The target is a bacterial dTDP-4-dehydrorhamnose 3,5-epimerase.

Target sequence: MIEGVILAPLKRISVTKGDIFYALKSSDAVYSGFGEAYFSEIHPKEIKGWKRHKRMTLNIIPVNGAIGFVLYDNRPGSSTYGEFEHIVLSRNNNYQRLTVPPGLWMAFYCASNDTAMLMDIIPEPHDPDEADRLDLSAIKYDFI

Starting binder sequence: SREARERALRERLASLEREVEGYRSRVAAVERSAAEYAKSERDPEEFRNILELEDKHFVQNVGQKLERYLEALRAAAQ

Predicted structure:
């Protein structure tokens, strides 16, 4: 596991009229404050990335379908420097939250047949200067 | 020194072996519970597809770690 990355099982409670999917509580250790929450879609055969946050910790929850994440650790001094990690999030199978510390390069793709959706909960409002971006080809990785 | 380099490489290799064994254990656990998991989940085709993705990417990531360890060995031998 890349240093600082956390996968946490989330509760799913069976209810007759529709299940309850827990996402994030202010009492969770990974919670670092609330600034913004947003949904991001990813269509089949598409890949978003690479993106790196300079200071924000991300808490990512699968909302629909399945999303594959690839993390690349290029942080100076990390115990996992130079490593890649792959994680699939799905609401329907092994429902988990992904926590991504700042400094990691992240890309994600649709791992389901139909458009997938994630929710990202971040501790500060969106700031275009807080993130770096690279073309997908800038970090060599085989997504398919 | 040669001895220090060899010791460091042995430790890296042992770490990779533990990672591979951890992966084998996780796959075996998922396979044992697959029928129970499929009963409780609404998309068994998605579950199988996720397992295939996890296997493919694990193999790629282990290969990349091995290449890095070999590169470190070559650099230490210079």
């Amino acid at each position: 596991m890349i240093e600082g990355v956390i996968l946490a099982p989330l509760k799913r409670i069976s209810v007759t009229k529709g299940d309850i999917f827990y996402a994030l509580k202010s009492s969770d250790a990974v919670y670092s404050g609330f600034g913004e929450a947003y949904f991001s879609e990813i269509h089949p055969k598409e890949i978003k990335g690479w993106k790196r946050h300079k200071r924000m910790t991300l808490n990512i929850i699968p909302v629909n379908g399945a999303i594959g994440f690839v993390l690349y650790d290029n942080r100076p001094g990390s115990s996992t420097y130079g490593e890649f990690e792959h994680i699939v999030l799905s609401r329907n199978n092994n429902y988990q939250r992904l926590t991504v510390p700042p400094g990691l390069w992240m890309a994600f793709y649709c791992a389901s047949n139909d458009t997938a959706m994630l929710m990202d909960i971040i501790p500060e409002p969106h700031d275009p200067d807080e993130a770096d971006r690279l073309d997908l080809s800038a970090i060599k990785y085989d997504f398919i | 020194s040669r001895e220090a380099r060899e010791r460091a490489l042995r430790e890296r290799l042992a770490s990779l072996e533990r990672e591979v064994e951890g992966y084998r254990s996780r796959v075996a656990a998922v396979e044992r519970s697959a029928a129970e998991y499929a009963k409780s989940e609404r998309d068994p085709e998605e579950f199988r597809n996720i397992l295939e993705l996890e296997d493919k990417h694990f193999v790629q990531n282990v290969g990349q770690k091995l290449e890095r360890y070999l590169e470190a060995l070559r650099a230490a031998a210079q």

All structures and outcomes here come from computational prediction and may not reflect real binding.

Problem: In the binder's second helix, Leu53 rests on target Ala111, Gln64 lies against target Phe84, and Lys65 forms a salt bridge with target Glu83. Is a candidate with Leu53Gln, Gln64Phe and Lys65Arg predicted to hold the target more tightly?

Solution: Seemingly not; its grip loosens greatly, and no reliable complex emerges. Putting polar glutamine at a nonpolar contact may contribute, but the mutations cannot be judged separately. The starting binder remains the working design.

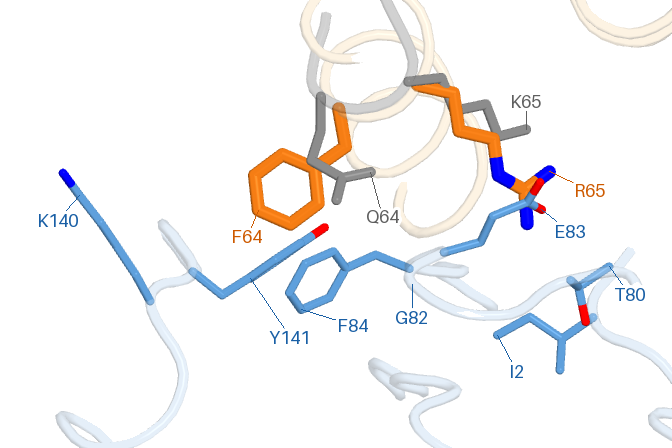
Gln64Phe and Lys65Arg are overlaid on the earlier pose near target Glu83 and Phe84, with old side chains gray, new ones orange and target residues blue. In every panel, a dashed line is a polar contact in that particular model; the text counts only contacts that most of the models share.

Problem: Binder Glu41 touches target Asn93, while Glu45 has no steady partner. Binder His57 nestles among target His86, Tyr141 and Phe143, hydrogen bonding to Tyr109, Tyr141 and the Phe143 backbone. Could Glu41Thr, Glu45Gln and His57Glu boost predicted binding?

Solution: No, they likely reduce it sharply, leaving the binder's placement uncertain. A carboxylate probably suits that aromatic pocket poorly.

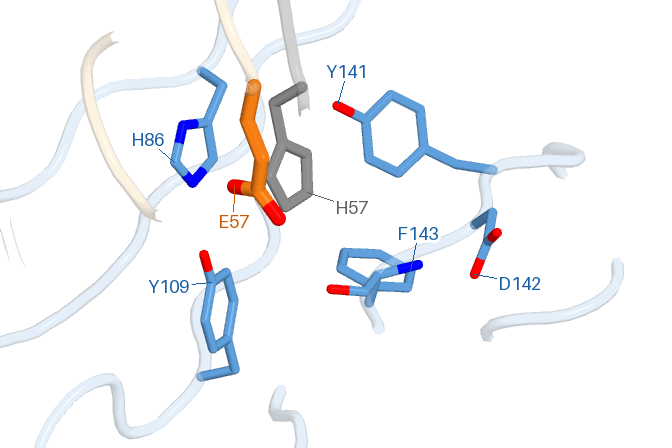
His57Glu is overlaid on the earlier pose among target His86, Tyr109, Tyr141 and Phe143.

Problem: Beside the binder's pocket residue His57, Lys56 hydrogen bonds to the backbone of target Ile144, and Asn61 contacts target Phe84 and Tyr141. Do Lys56Leu, His57Tyr and Asn61Val improve predicted binding over the working design?

Solution: No, it declines steeply, with no dependable pose. Leucine and valine cannot make side-chain hydrogen bonds, and tyrosine may be too long to reproduce histidine's.

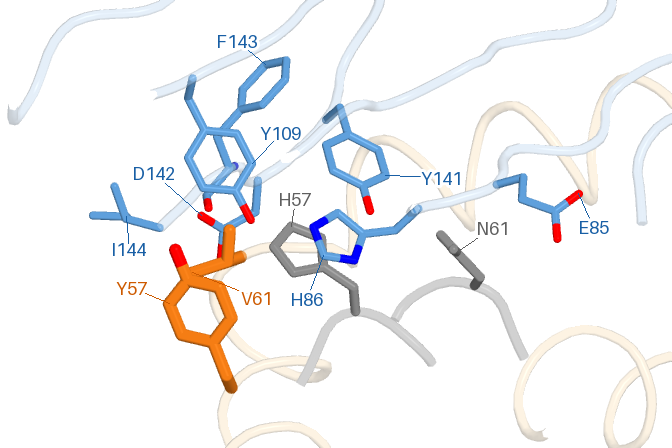
His57Tyr and Asn61Val are overlaid on the earlier pose near target His86, Tyr141 and Phe143.

Problem: Binder Arg42 sits near the like-charged target Arg12, while Gln64 and Lys65 meet target Phe84 and Glu83. Do Arg42Pro, Gln64Pro and Lys65Leu leave the target bound more firmly in the model?

Solution: No, far less firmly, and the arrangement is unresolved. Proline tends to disrupt helices, and leucine cannot form a salt bridge, which could outweigh any relief from repulsion.

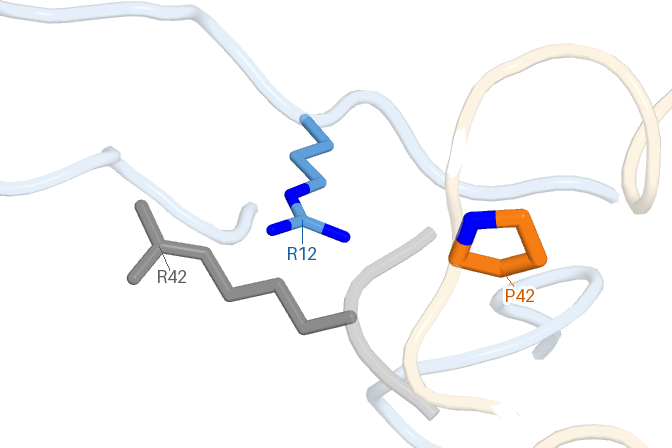
Arg42Pro is overlaid on the earlier pose beside target Arg12.

Problem: The binder's own Arg12, in the first helix, has no steady contact. Its Phe47 touches target Asn93, and its Gln64 touches target Phe84. If we make Arg12Tyr, Phe47Ala and Gln64Leu, do we lose predicted affinity?

Solution: No, we gain a great deal, and this becomes the working design. Binder Tyr12 stays unengaged, Ala47 keeps the contact, and Leu64 reaches both target Phe84 and Tyr141. Binder Ser15 and Arg18 now engage target Glu83, while Glu41 and Lys56 lose their contacts. Leucine plausibly fits the aromatic patch well, though no mutation earns the credit alone.

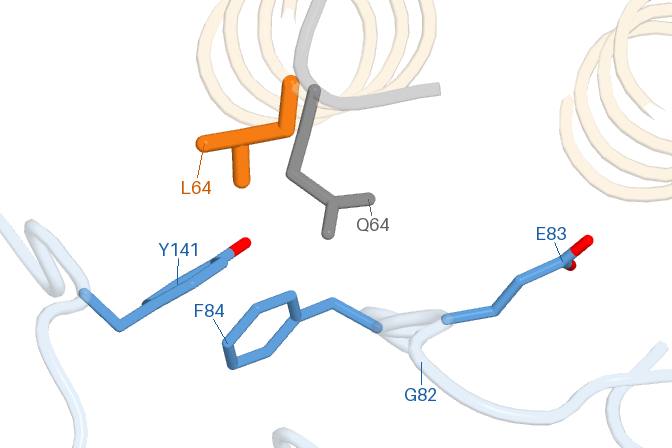
Gln64Leu is shown with target Phe84 and Tyr141.

Problem: Binder Glu46 hydrogen bonds to target Ser90, Asn93 and the Ala66 backbone, and Glu54 to target His86 and the Val88 backbone. Binder Gln60 lies along target Tyr141 and Asp142. Is the Glu46Thr, Glu54Val and Gln60Tyr candidate expected to hold on more tightly?

Solution: Seemingly not; its grip loosens drastically, and the model cannot place it with confidence. Short, branched side chains probably cannot replace the glutamates' hydrogen bonds.

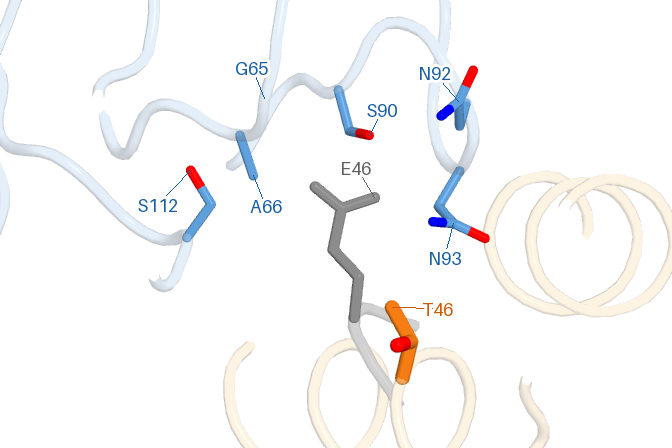
Glu46Thr is overlaid on the earlier pose near target Ala66, Ser90 and Asn93.

Problem: Binder Arg18 and Lys65 form salt bridges with target Glu83, and Glu54 bonds to target His86 and Val88. Could Arg18Met, Glu54Ser and Lys65Arg strengthen predicted binding?

Solution: No, they likely weaken it greatly. Binder Arg65 preserves its bridge, but Met18 only grazes target Met1 and Thr80, and Ser54 scarcely reaches target His86. The lost polar contacts are the likelier cause.

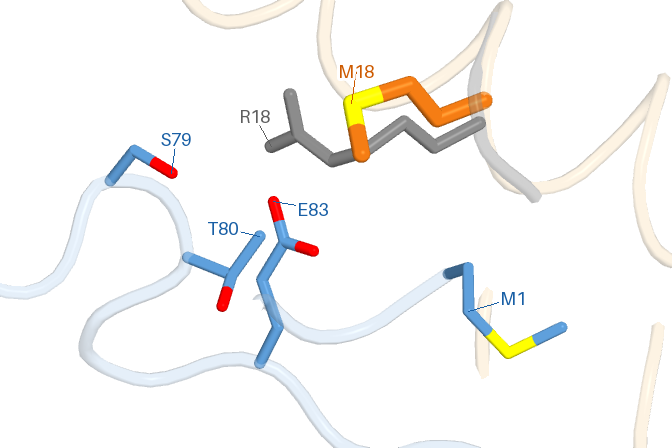
Arg18Met is shown with target Met1, Thr80 and Glu83.

Problem: Binder Tyr37 leans on target Arg12, while binder Asn49 and Asp55 have no steady partners. Compared with the working design, do Tyr37Phe, Asn49Arg and Asp55Arg improve modelled binding?

Solution: Yes, it improves, and all three carry forward. Binder Phe37 keeps the contact, Arg49 hydrogen bonds to target Asn113, and Arg55 stays free. Binder Glu41 pairs with target Arg12, albeit near the like-charged Asp19, and binder Lys56 regains its bond to target Ile144. These added polar contacts may explain the gain.

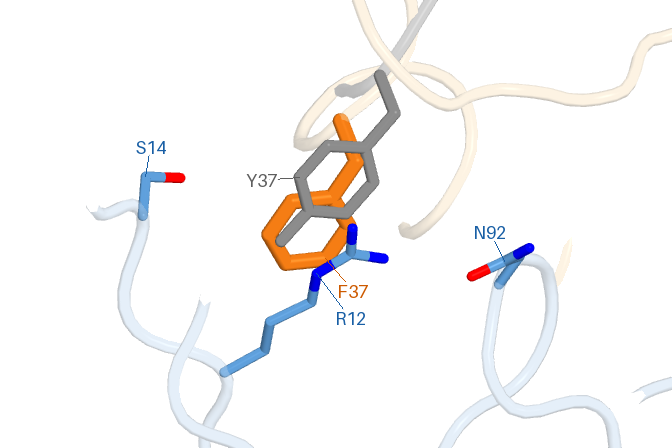
Tyr37Phe is shown with target Arg12, Ser14 and Asn92.

Problem: Binder Ser15 hydrogen bonds to target Glu83, Val30 touches target Asn94, and Lys56 bonds to the target's Ile144 backbone. With Ser15Ala, Val30Arg and Lys56Arg, is the target predicted to be bound more firmly?

Solution: No, less firmly. Binder Arg30 adds a bond to the target's Asn93 backbone, but Ala15 and Arg56 merely brush their partners, and Glu41 loses its salt bridge. The losses apparently outweigh the addition.

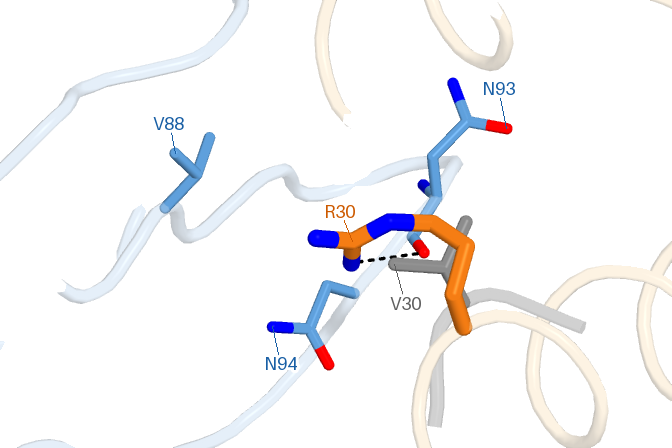
Val30Arg is shown with target Val88, Asn93 and Asn94.

Problem: Binder Arg26 forms a salt bridge with target Glu85 and bonds to the His86 backbone. Binder Ala47 touches target Asn93, and Arg49 bonds to target Asn113. Do Arg26Phe, Ala47Leu and Arg49Met cost predicted affinity?

Solution: No, it is roughly kept, and the working design stands. Binder Phe26 only skims the target, Leu47 keeps its contact, Met49 lies against target Ser112 and Asn113, and Asn61 bonds to target Tyr141. Either the arginines' bonds matter little or the new contacts compensate.

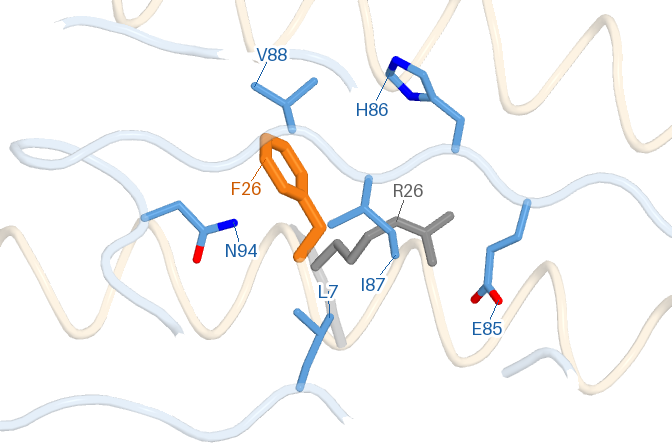
Arg26Phe is shown with target Glu85, His86, Val88 and Asn94.

Problem: Binder Glu3 has no steady contact, Glu41 sits near target Arg12 and Asp19, and Asn61 grazes the target around Phe84. Does the Glu3Ser, Glu41Gly and Asn61Gln candidate hold on more tightly in the model?

Solution: Seemingly not; its grip stays similar, and it is not adopted. Binder Ser3 and Gly41 make no lasting contact, while Gln61 rests on target Phe84. Removing Glu41 eliminates both attraction and repulsion, which may cancel.

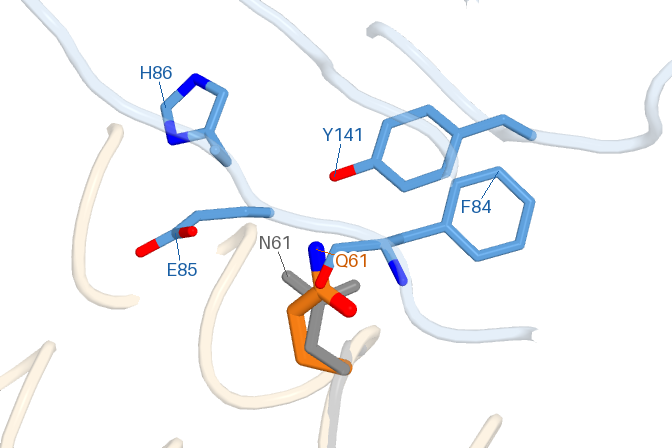
Asn61Gln is shown with target Phe84, Glu85, His86 and Tyr141.

Problem: Binder Leu53 fits against target Tyr109 and Ala111, Glu54 bonds to target His86 and Val88, and Lys65 pairs with target Glu83. Could Leu53Phe, Glu54Asp and Lys65Phe boost predicted binding?

Solution: No, it likely drops sharply, with no trustworthy complex. Aspartate keeps the charge but may fall short, while the phenylalanines add bulk and remove a salt bridge.

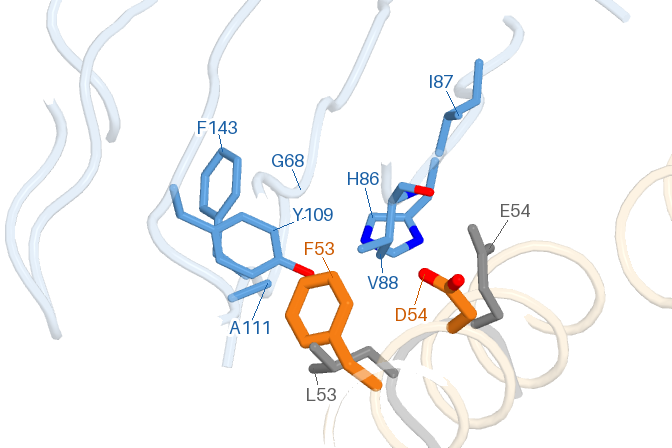
Leu53Phe and Glu54Asp are overlaid on the earlier pose near target His86, Val88, Tyr109 and Ala111.

Problem: Binder Asp43 brushes target Asn93, Lys56 bonds to target Ile144, and His57 occupies the aromatic pocket. Do Asp43Glu, Lys56Met and His57Trp improve on the working design's predicted binding?

Solution: No, it declines greatly. Binder Glu43 bonds to target Asn92, and Trp57 reaches target Val70 and bonds to Tyr109. However, histidine's bonds to target Tyr141 and Phe143 vanish, and binder Met56 touches Ile144 without bonding. Specific hydrogen bonds may matter more here than extra bulk.

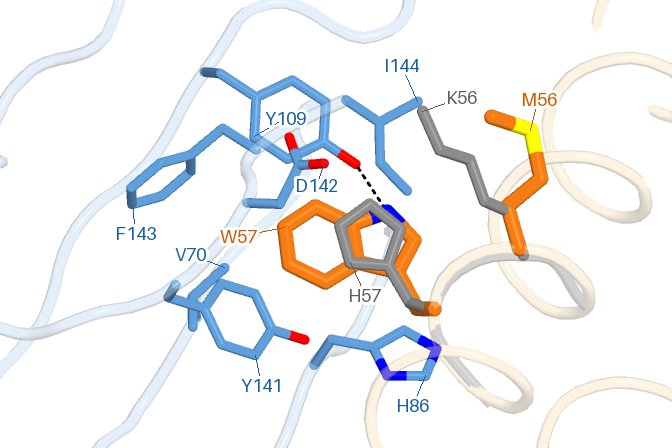
His57Trp and Lys56Met are shown with target Tyr109, Tyr141, Phe143 and Ile144.

Problem: Binder Ser25 and Glu36 have no steady partners, and Arg42 just reaches target Asn93. Are Ser25Glu, Glu36Gln and Arg42Lys expected to leave the target bound more firmly?

Solution: Yes, more firmly, making this the working design. None of the new side chains steadily touches the target, though binder Glu41 leaves target Arg12 and Asp19 to bond with Asn93. The contacts offer no clear explanation.

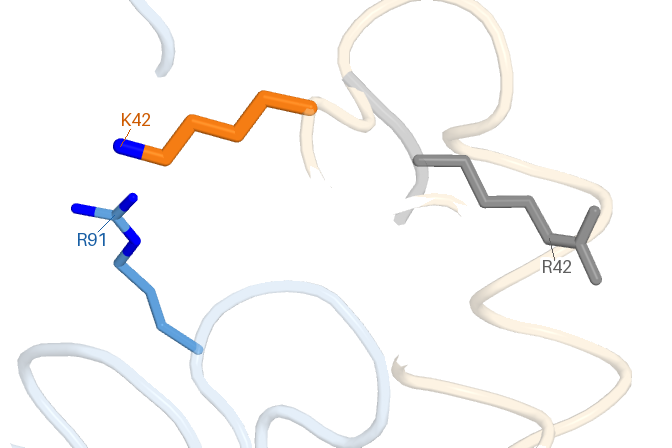
Arg42Lys is shown near target Arg91, with the earlier binder overlaid on the candidate's pose.

Problem: Binder Ala47 grazes target Asn93, while Gln60 and Arg68 hydrogen bond to the backbones of target Asp142 and Tyr81, respectively. If we make Ala47His, Gln60Trp and Arg68Gln, do we lose predicted affinity?

Solution: Yes, it falls. Binder His47 and Gln68 hardly engage, and Trp60 spreads onto target Phe84 while Leu64 loses target Tyr141. Both backbone bonds disappear, which probably contributes.

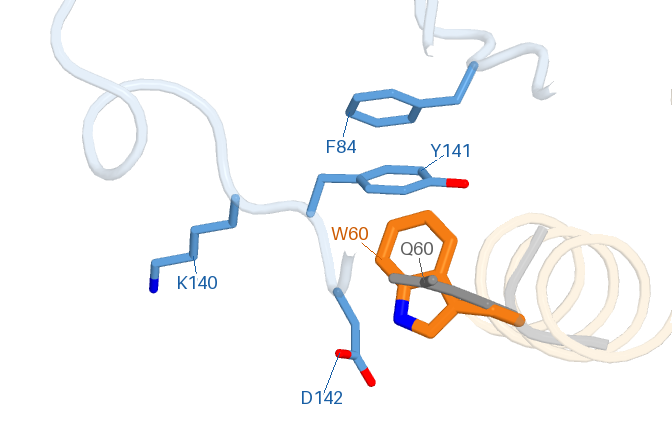
Gln60Trp is shown with target Phe84, Tyr141 and Asp142.

Problem: Binder Phe37 leans on target Arg12, while binder Arg5 and Pro44 make no steady contact. Is the Arg5Glu, Phe37Trp and Pro44Lys candidate predicted to hold on more tightly?

Solution: Seemingly yes, and it becomes the working design. Binder Trp37 covers target Arg12 and Ser14, while Glu5 and Lys44 stay free. Binder Lys42 now pairs with target Asp114, and binder Asp43 bonds to target Asn92, although Glu41 loses its bond. The broader ring may help, as may a local adjustment after proline's removal.

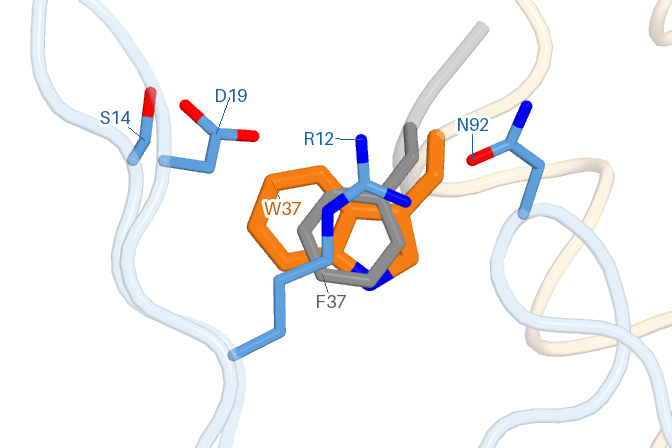
Phe37Trp is shown with target Arg12, Ser14, Asp19 and Asn92.

Problem: Binder Arg18 pairs with target Glu83, Asp43 bonds to target Asn92, and Glu54 to target His86 and Val88. Could Arg18Ile, Asp43Val and Glu54Ser boost modelled binding?

Solution: No, they likely reduce it greatly. Binder Ile18 loses contact, Val43 touches target Asn92 without bonding to it, and Ser54 only brushes its partners. Binder Ser15 also releases target Glu83. Stripping these polar anchors probably accounts for the drop.

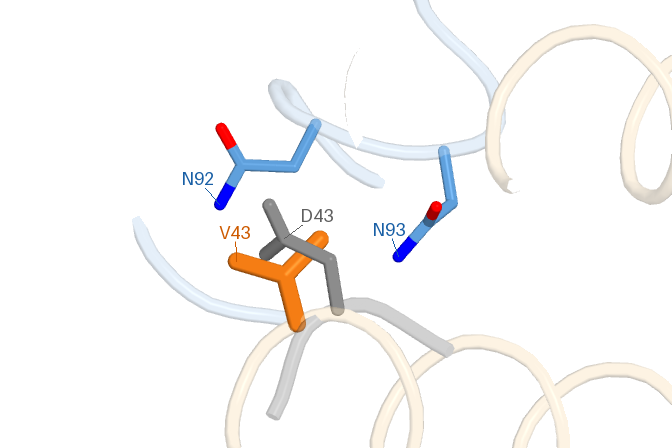
Asp43Val is shown with target Asn92 and Asn93.

Problem: Binder Glu46 bonds to target Ser90 and Asn93, Ile50 rests on target Ala66 and Val88, and Glu54 bonds to target His86 and Val88. Do Glu46Gln, Ile50Leu and Glu54Arg improve predicted binding?

Solution: No, it declines steeply, and no convincing pose remains. Arginine reverses the charge at binder position 54 and cannot accept hydrogen bonds as glutamate does, though the subtler mutations may also contribute.

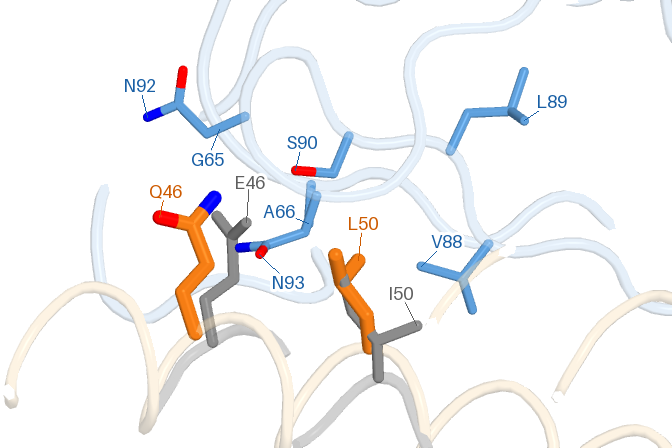
Glu46Gln and Ile50Leu are overlaid on the earlier pose near target Ala66, Val88, Ser90 and Asn93.

The best design overall is the working design last updated with Arg5Glu, Phe37Trp and Pro44Lys. It is predicted to bind far better than the start, with a confidently modelled interface.

Final binder sequence: SREAEERALREYLASLEREVEGYRERVAAVERSAAQWAKSEKDKEEARRILELERKHFVQNVGLKLERYLEALRAAAQ

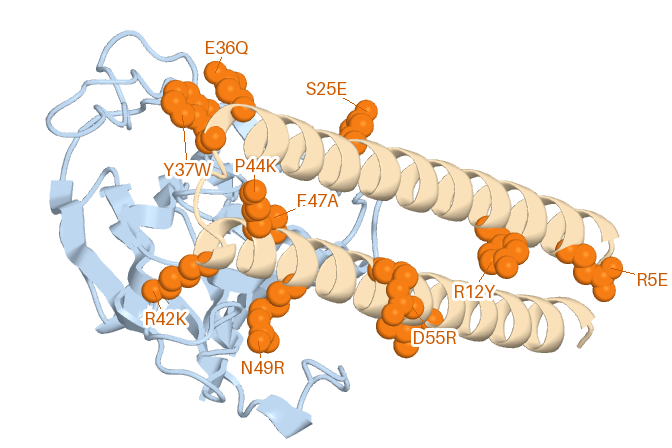
The final complex shows the target in pale blue, the binder in pale orange and side chains that differ from the start as orange spheres.

The predictions favor a second helix that keeps Glu46 for target Ser90 and Asn93, Glu54 for target His86 and Val88, and His57 for the pocket around target Tyr141 and Phe143. Every candidate altering one of these fares far worse, although always with other mutations present.

Around that core, they favor aliphatic side chains at binder positions 50, 53 and 64, and hydrogen bonds from binder Gln60 and Arg68 to the target backbone. Target Glu83 appears to want binder Ser15 and positive partners at 18 and 65, while target Arg12 and Ser14 suit a broad aromatic ring at binder position 37. Binder positions 26, 41, 49 and 61 look more tolerant. The predictions argue against prolines within the contact helix, shortening the anchoring glutamates, and trading the core's hydrogen bonds for bulk.